The target is the hydrogenase maturation factor HypA.

Target sequence: MHEWALAESVIKTAVEHAARGKLRSVSEVAVFLGELQSIDKEIFAFALAELVKSSFKGLSGCKFRLLAEPAAFKCKACSKEFTLKVLKKTEEEAENIHFIPEMAHTFLKCPRCKSPDFDITAGRGVSIKFIKGEA

Starting binder sequence: KILIIITILMTLISIIDTILRGLATIIRKLQRQQGPSSEQQEEKILKIIRKLIKIYKKLIKILKKAIKKK

Modelled complex:
């Protein structure tokens, strides 16, 4: 269900931005998919296509370009900035974080000071990078 | 018919996702409490999360098959 709700949100945002920019047509929408957003890319692409076909026919022929956004963190205790890939984790922990991003706080600690208290500064959510169209 | 199956699968996946997020919140609270009782409860909840993730993965696989059949 995440994929459908997020796909609908992306499409609505793209339509709003196109209207605000007075575009007559939209040919491409580039979408950032956060590494910590538990989205199946195949299901998300399917949801975009079905919503365009059923409810947003004005975007017929529009291409959706799905781009990865890496996760980023900042330690609250020592201000160290780090990424998911530099942290040691078991395969099971990585799977848990993939499906439940909130579990990052359960398994991960700052690589410098070992504090479990950090902020997620990037890689959550879905956002539009750009819209291409004709004015 | 196939649309109904997809809708049911998406609903089940959404329910499991909500439960998993709730369990993750409980684990964070247990980690703050510290102690042998909190560690035992955390272990039990992690086992439940493992089982739910297995079900979630199976439902995603079934949903992908349903999507390909149209």
């Amino acid at each position: 269900m995440h994929e459908w709700a997020l796909a609908e949100s992306v499409i609505k945002t793209a339509v709003e931005h196109a209207a605000r920019g007075k575009l007559r047509s939209v040919s491409e929408v580039a979408v950032f998919l956060g590494e910590l957003q538990s989205i199946d890319k195949e299901i998300f692409a399917f949801a975009l296509a079905e919503l365009v076909k059923s409810s947003f026919k004005g975007l017929s022929g529009c291409k959706f370009r799905l781009l990865a956004e890496p996760a980023a963190f900042k330690c609250k205790a020592c201000s160290k900035e780090f990424t998911l890939k530099v942290l040691k984790k078991t395969e099971e922990e990585a799977e848990n974080i993939h499906f439940i991003p909130e579990m990052a706080h359960t398994f991960l600690k700052c690589p410098r000071c070992k504090s479990p208290d950090f902020d997620i500064t990037a890689g959550r959510g879905v956002s539009i990078k750009f819209i291409k169209g004709e004015a | 018919k196939i649309l109904i199956i997809i809708t049911i699968l998406m609903t089940l996946i959404s329910i499991i996702d909500t439960i998993l997020r709730g369990l993750a919140t409980i684990i964070r609270k247990l980690q703050r409490q510290q102690g042998p009782s909190s560690e035992q409860q955390e272990e039990k909840i992690l086992k439940i999360i493992r089982k739910l993730i297995k079900i979630y993965k199976k439902l995603i696989k079934i949903l992908k098959k349903a999507i390909k059949k149209k």

All structures and outcomes here are computed rather than measured, with each gain or loss reflecting how a structure prediction model rates that variant's interface.

## Variant 1: Met10, Ile27, Arg50, Ile60

What happens when the binder has arginine in place of Met10, valine in place of Ile27, histidine in place of Arg50 and tryptophan in place of Ile60?

Prediction: A large loss, with no reliable placement on the target. Originally, Met10 lies against HypA's Met1 and Trp4, Ile27 against its Met103 and Thr106, and Ile60 against its Ile43, while Arg50 forms a salt bridge with its Glu92. Disturbing three hydrophobic contacts and a charge pair together may be too much. The starting design remains the incumbent, the best so far.

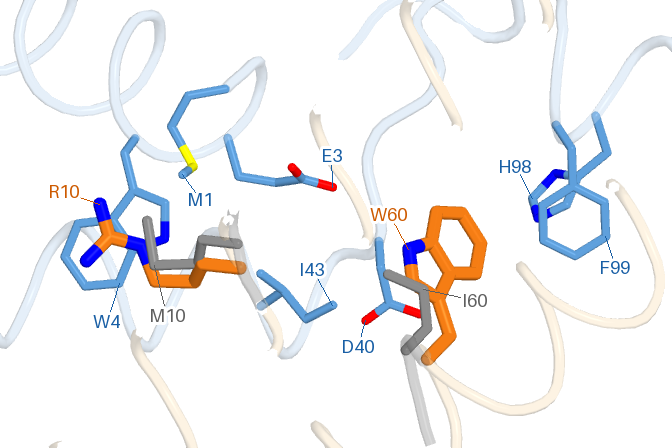
Tryptophan in place of Ile60 and arginine in place of Met10 near HypA's Met1, Trp4 and Ile43, with old side chains gray, new ones orange and target residues blue. Each close-up shows one of several predicted models, with close polar atoms joined by dashes; only those that persist from model to model count as bonds in the text.

## Variant 2: Ala24, Ile27, Arg50, Ile60

How does the binder fare with valine in place of Ala24, tyrosine in place of Ile27, leucine in place of Arg50 and valine in place of Ile60?

Prediction: It ranks worse, and its position on the target is again uncertain. Ala24 and Ile27 originally share HypA's Met103, and leucine cannot reproduce Arg50's salt bridge. Both variants so far alter binder positions 27, 50 and 60, but neither isolates a cause.

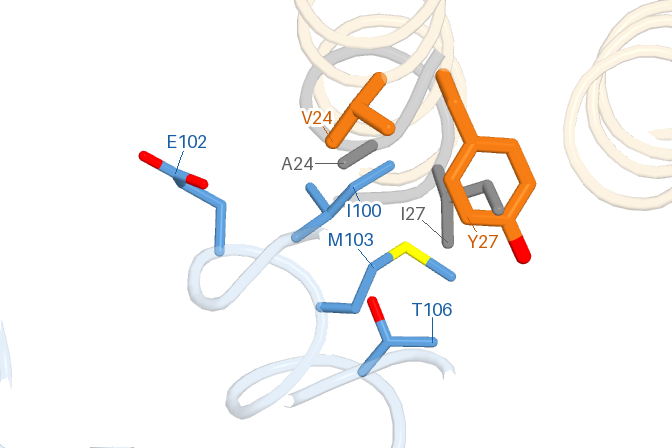
Valine in place of Ala24 and tyrosine in place of Ile27, near HypA's Met103 and Thr106.

## Variant 3: Tyr56

What does lysine in place of Tyr56 do on the binder's second helix?

Prediction: A gain, making this the incumbent. Both side chains rest against HypA's Phe99, so that contact needs no ring from the binder. Lysine's flexible carbon chain may fit more easily there. Elsewhere, binder Ser14 gains a hydrogen bond to the backbone of target Met1, and binder Ile49 shifts from target Met103 to Ile100.

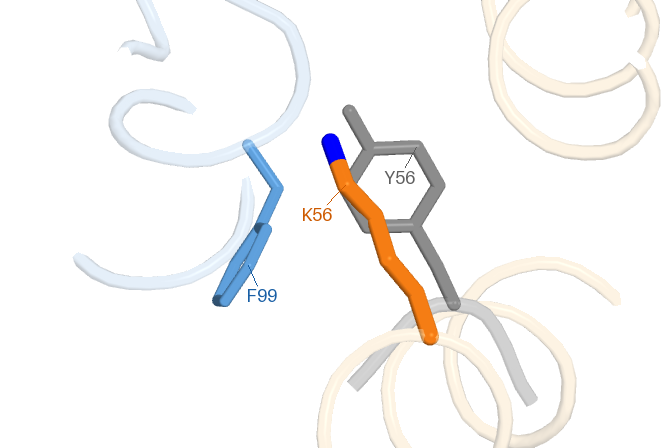
Lysine in place of Tyr56, beside HypA's Phe99.

## Variant 4: Leu3, Thr18, Lys68

What about methionine in place of Leu3, aspartate in place of Thr18 and arginine in place of Lys68?

Prediction: The variant ranks better, and all three changes carry forward. Lys68 only grazes HypA's Glu42, whereas arginine, with its longer reach, forms a salt bridge. Binder Met3 brushes target Phe46, and position 18 makes no lasting contact before or after. Binder Arg21 also gains bonds to target His2 and Glu102, and Met10 reaches target Phe46. Arg68 is a plausible contributor, though its share is unknown.

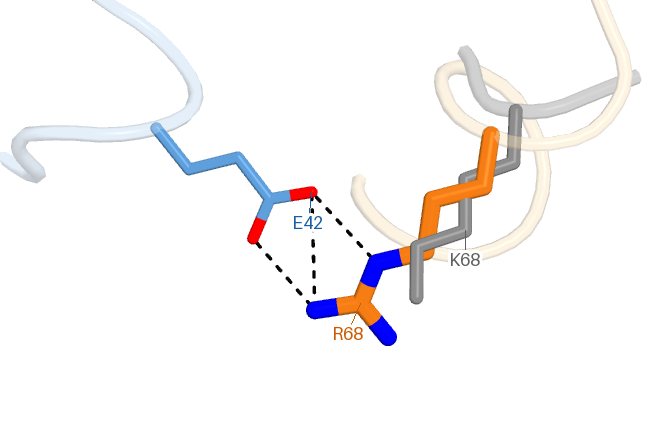
Arginine in place of Lys68, beside HypA's Glu42.

## Variant 5: Arg28, Glu42, Lys64

Suppose the binder takes methionine in place of Arg28, leucine in place of its own Glu42 and threonine in place of Lys64?

Prediction: A loss. Short, neutral threonine still touches HypA's Glu42 but gives up Lys64's salt bridge to HypA's Asp40. The other two positions have no persistent contact either way, making that charge pair the likeliest cause. Binder Ala24 and Ile27 also leave target Met103.

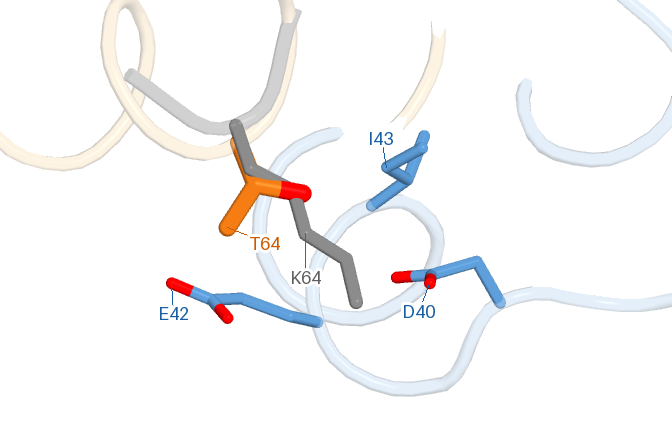
Threonine in place of Lys64, near HypA's Asp40, Glu42 and Ile43.

## Variant 6: Leu20, Ala24, Leu46, Ile67

What comes of phenylalanine in place of Leu20, methionine in place of Ala24, phenylalanine in place of Leu46 and valine in place of Ile67?

Prediction: Little difference, so the incumbent stays. Binder Met24 extends beyond HypA's Met103 to Ile100 and Glu102, and the new ring at 46 firms up a faint contact with Met103. Positions 20 and 67 keep their partners. However, binder Met10 loses target Met1 and Phe46, possibly offsetting the added packing.

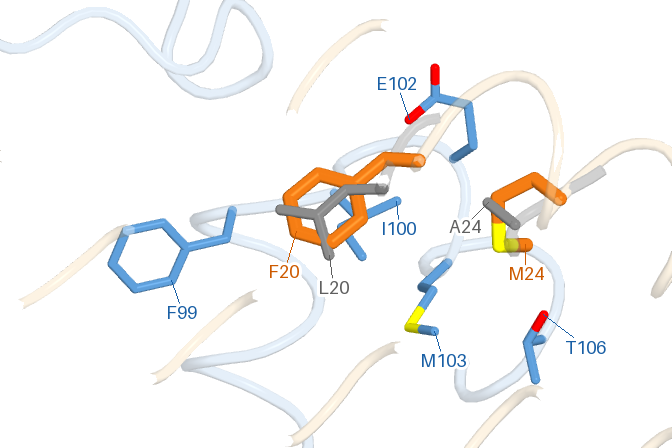
Methionine in place of Ala24 and phenylalanine in place of Leu20, near HypA's Ile100, Glu102 and Met103.

## Variant 7: Arg28

Does leucine in place of Arg28 make a difference?

Prediction: Essentially none. Leucine settles against HypA's His105 and Thr106, where the incumbent's arginine has no consistent partner. A new contact is evidently not enough to improve the ranking, and arginine stays.

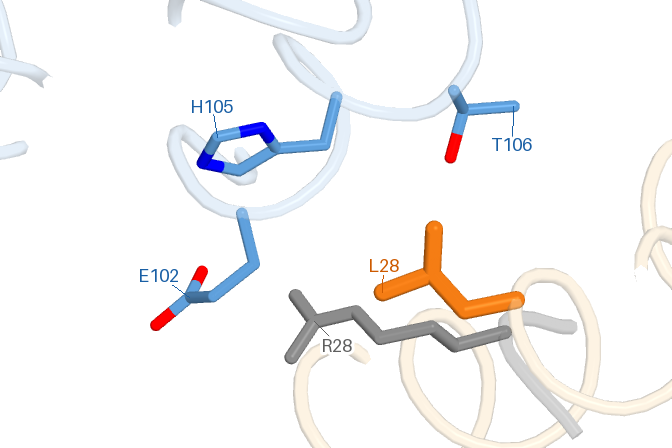
Leucine in place of Arg28, near HypA's His105 and Thr106.

## Variant 8: Ile13, Lys57, Leu63

How about phenylalanine in place of Ile13, glutamate in place of Lys57 and phenylalanine in place of Leu63?

Prediction: This ranks far worse. Binder Lys57 pairs with HypA's Glu95, and glutamate turns that attraction into a close meeting of negative charges, while still touching Phe99. Binder position 13 trades target Met1 for a glancing contact with Ile43, which position 63 retains. Repulsion is the most obvious explanation, though either ring could contribute.

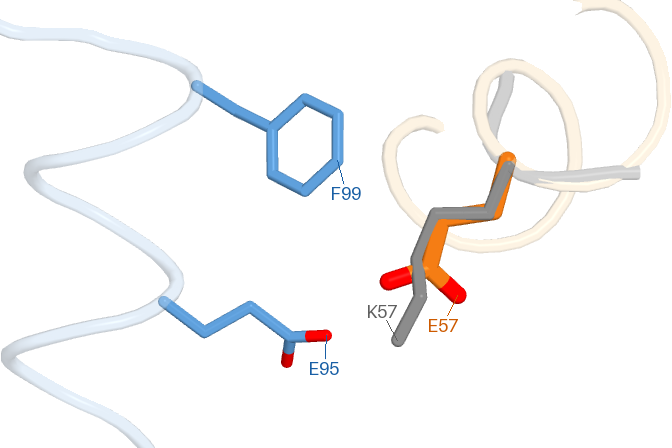
Glutamate in place of Lys57, near HypA's Glu95 and Phe99.

## Variant 9: Ile67

What does valine in place of Ile67 do by itself?

Prediction: The ranking holds level, and isoleucine stays. One carbon shorter, valine still covers HypA's Ile43 and Phe46. Binder Met10 loses target Met1 and Phe46, at no apparent cost.

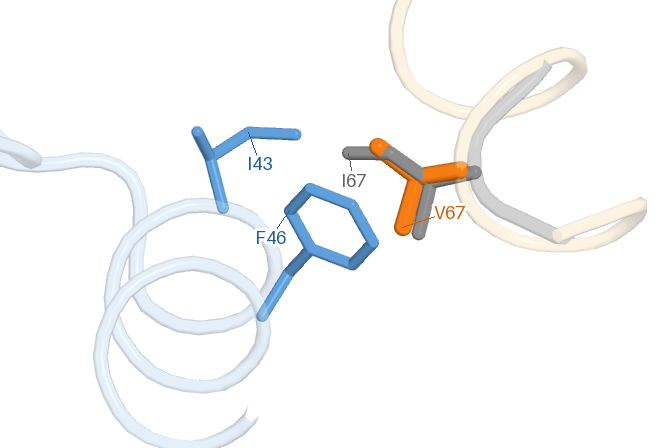
Valine in place of Ile67, against HypA's Ile43 and Phe46.

## Variant 10: Leu20

How does histidine in place of Leu20 compare?

Prediction: About even, leaving the incumbent unchanged. Histidine sits against HypA's Ile100, just as leucine does and phenylalanine did in variant 6. This first-helix position seems to accept varied shapes and some polarity.

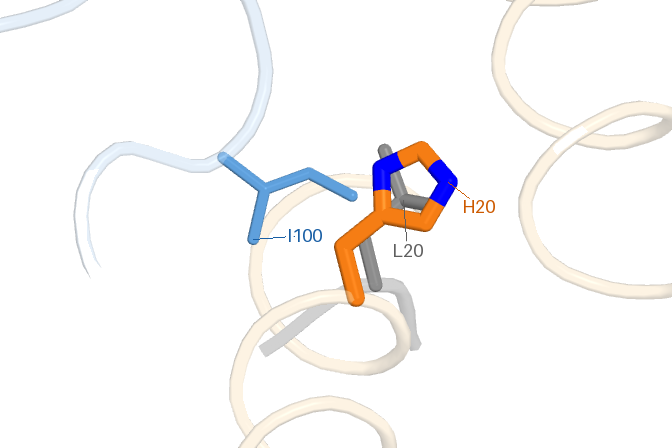
Histidine in place of Leu20, beside HypA's Ile100.

## Variant 11: Ser14, Leu63, Ile67

What follows from lysine in place of Ser14, isoleucine in place of Leu63 and asparagine in place of Ile67?

Prediction: The variant ranks worse. Binder Lys14 loses serine's light touch on HypA's Met1. Position 63 keeps target Ile43, but Asn67 lets go of it and holds only Phe46. A polar amide may suit this greasy patch less than isoleucine or valine, although the lysine could also be responsible.

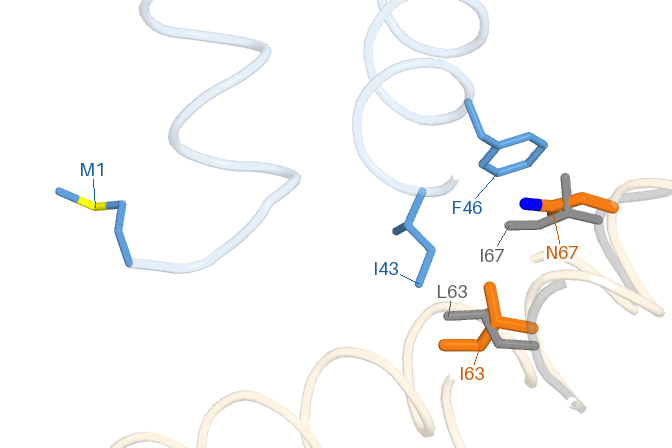
Asparagine in place of Ile67 and isoleucine in place of Leu63, near HypA's Ile43 and Phe46.

## Variant 12: Ala24, Leu46, Lys56

Where do leucine in place of Ala24, histidine in place of Leu46 and arginine in place of Lys56 leave the binder?

Prediction: At a loss. In the incumbent, Lys56 hydrogen-bonds to HypA's Ser38 and leans on Phe99, while arginine only skims both. Binder His46 drops faint contacts with target Met103 and Phe107, and Leu24 spreads much as methionine did. Positive charge alone may not suffice at position 56, but the three effects cannot be separated.

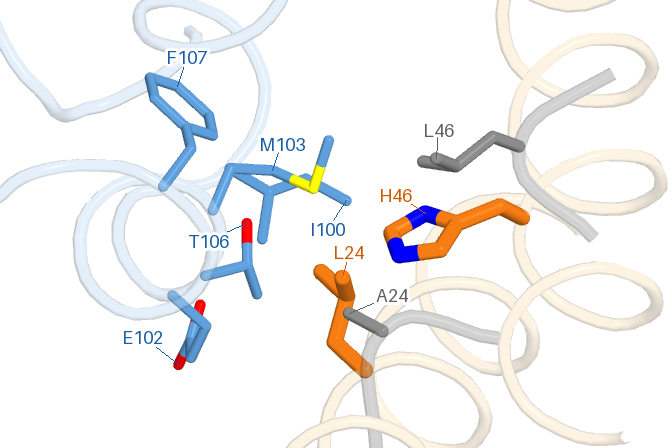
Leucine in place of Ala24 and histidine in place of Leu46, near HypA's Ile100, Met103 and Phe107.

## Variant 13: Ser14

What is the effect of aspartate in place of Ser14?

Prediction: It ranks better and becomes the incumbent. Where serine brushes HypA's Met1, aspartate nestles against His2 and hydrogen-bonds to its backbone. Binder Asp17, about one turn along the helix, gains a bond to the backbone of target Met1. Carboxylates are good acceptors for backbone NH groups, and this hold on HypA's N-terminus apparently outweighs the nearby negative charge of target Glu3.

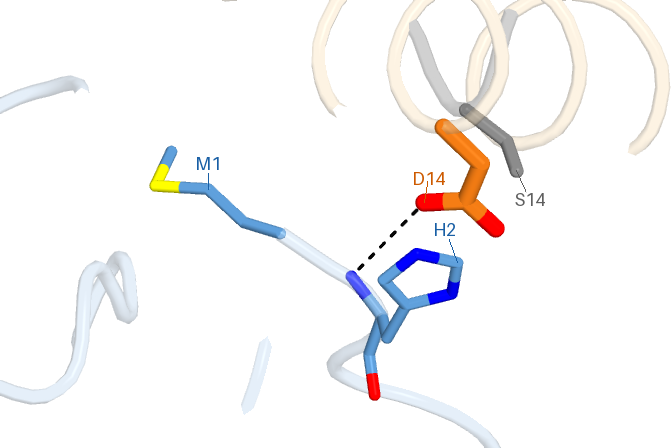
Aspartate in place of Ser14, near HypA's Met1 and His2.

## Variant 14: Ala24, Arg28, Ile60

What if the binder has valine in place of Ala24, histidine in place of Arg28 and tyrosine in place of Ile60?

Prediction: It ranks worse. Ile60 now contacts HypA's Met1, and tyrosine adds Asp40, Ile43 and a hydrogen bond to Glu3. Binder Val24 also touches more, while position 28 stays marginal. Yet binder Met3 and Met10 lose target Phe46, and Asp14 no longer nestles against target His2, so the added bulk may disturb the first helix's fit.

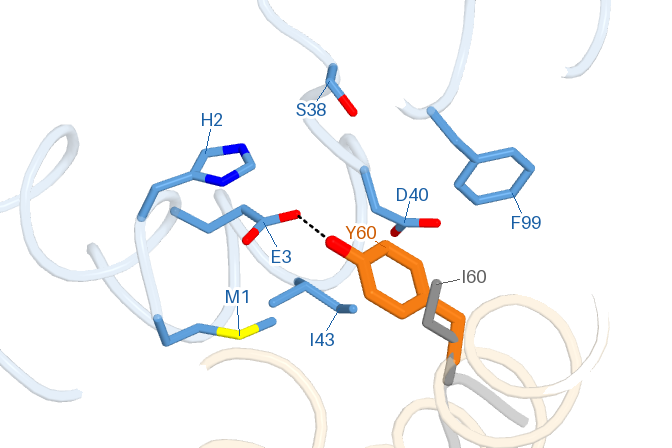
Tyrosine in place of Ile60, near HypA's Met1, Glu3, Asp40 and Ile43.

## Variant 15: Ile60

How does phenylalanine in place of Ile60 fare alone?

Prediction: A large loss. The ring contacts HypA's Ile43 instead of Met1, and binder Asp17 also loses its packing against Met1. Every variant altering position 60 has ranked worse, including the one with smaller valine. That suggests a close fit for isoleucine, though only phenylalanine is tested in isolation.

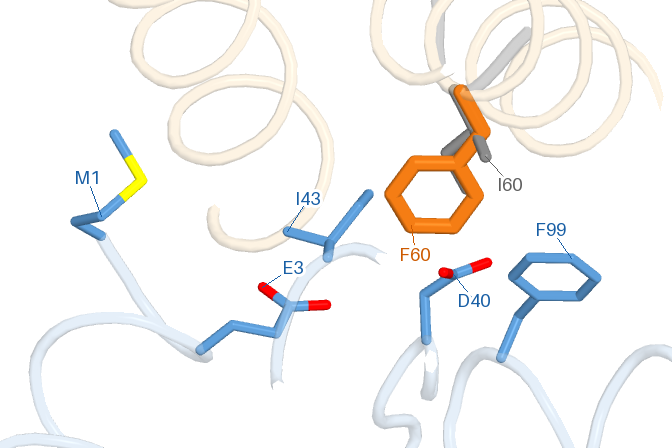
Phenylalanine in place of Ile60, near HypA's Met1 and Ile43.

## Variant 16: Leu20, Ile27, Arg28, Gln34

What results from phenylalanine in place of Leu20, valine in place of Ile27, tyrosine in place of Arg28 and glycine in place of Gln34?

Prediction: No real movement, so none carries forward. Binder Phe20 keeps HypA's Ile100, Val27 swaps a slight contact with Thr106 for Met103, and Tyr28 lies more firmly against His105. Position 34, in the binder's loop, stays off the target. This end of the first helix appears forgiving.

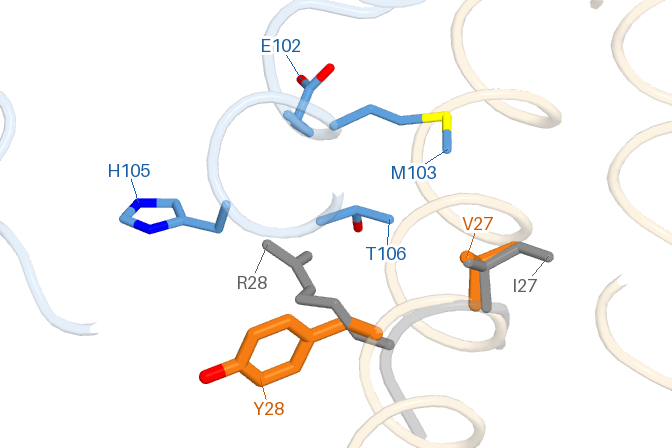
Tyrosine in place of Arg28 and valine in place of Ile27, near HypA's Met103, His105 and Thr106.

## Variant 17: Met10

What does phenylalanine in place of Met10 bring?

Prediction: A tie with the incumbent, which stays. The ring keeps HypA's Trp4 and Phe46 and adds Ile43, while binder Met3 loses Phe46. Either hydrophobic side chain seems to serve this aromatic patch.

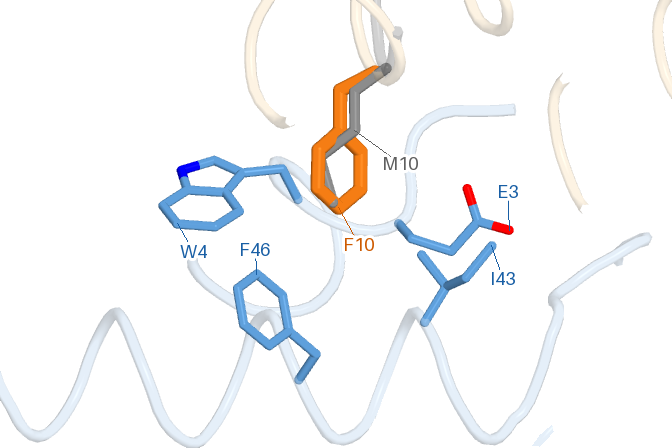
Phenylalanine in place of Met10, against HypA's Trp4, Ile43 and Phe46.

## Variant 18: Ala24

And glycine in place of Ala24?

Prediction: The ranking is much the same, and alanine is kept. Without the methyl group, contact with HypA's Met103 fades to a graze, suggesting that it contributes little. No variant with a larger residue here has gained either.

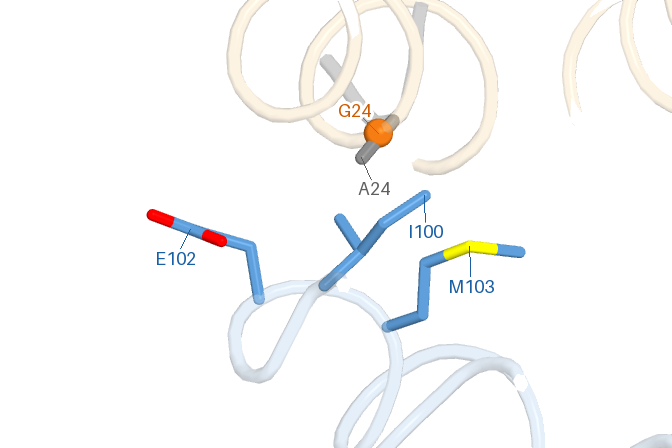
Glycine in place of Ala24, near HypA's Ile100 and Met103.

## Variant 19: Lys1, Met10, Arg21, Glu42

How does the binder do with serine in place of Lys1, phenylalanine in place of Met10, phenylalanine in place of Arg21 and lysine in place of its own Glu42?

Prediction: A gain, and all four changes are kept. Binder Phe10 again spans HypA's Trp4, Ile43 and Phe46. Phe21 stays against target Glu102 but loses arginine's salt bridge, and binder positions 1 and 42 remain out of contact. Binder Gln31 gains a hydrogen bond to the backbone of target Thr106. Since Phe10 alone was neutral, the other changes or their combination presumably matter, but the contacts do not show how.

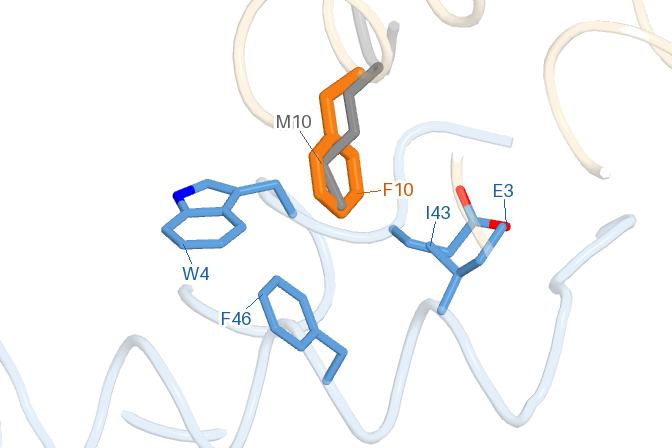
Phenylalanine in place of Met10, with HypA's Glu3, Trp4, Ile43 and Phe46.

## What HypA wants from a binder

The best design combines the changes from variants 3, 4, 13 and 19. It ranks far better than the start and has a confidently predicted interface.

Final binder sequence: SIMIIITILFTLIDIIDDILFGLATIIRKLQRQQGPSSEQQKEKILKIIRKLIKIKKKLIKILKKAIRKK

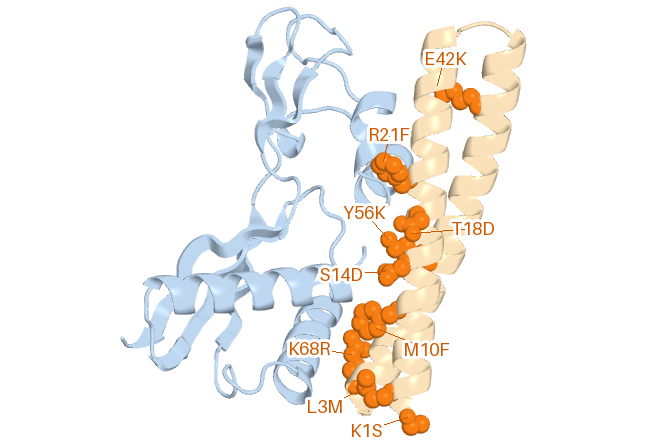
The whole final complex, with HypA pale blue, the binder pale orange and side chains that differ from the start as orange spheres.

The predictions favor a hold on HypA's N-terminus, with binder Asp14 and Asp17 bonding to its backbone and Ile13 and Ile60 against its Met1. They also favor lysine over tyrosine at binder position 56, beside target Phe99. Each of the changes at 14 and 56 brings a predicted gain alone.

The target's Trp4, Ile43 and Phe46 appear to want hydrophobic cover: methionine or phenylalanine at binder position 10, leucine at 63, and isoleucine or valine at 67. Its acidic residues suit positive partners, with binder Arg50 at Glu92, Lys57 at Glu95, Lys64 at Asp40 and Glu42, and Arg68 at Glu42, though that evidence comes from grouped changes. Binder positions 20, 24 and 28 allow some variety, with no predicted reward for extra contacts.

The clearest thing to avoid is an aromatic ring at binder position 60. Less certainly, the predictions disfavor a negative charge at 57, loss of the positive charge at 50 or 64, and a polar side chain at 67.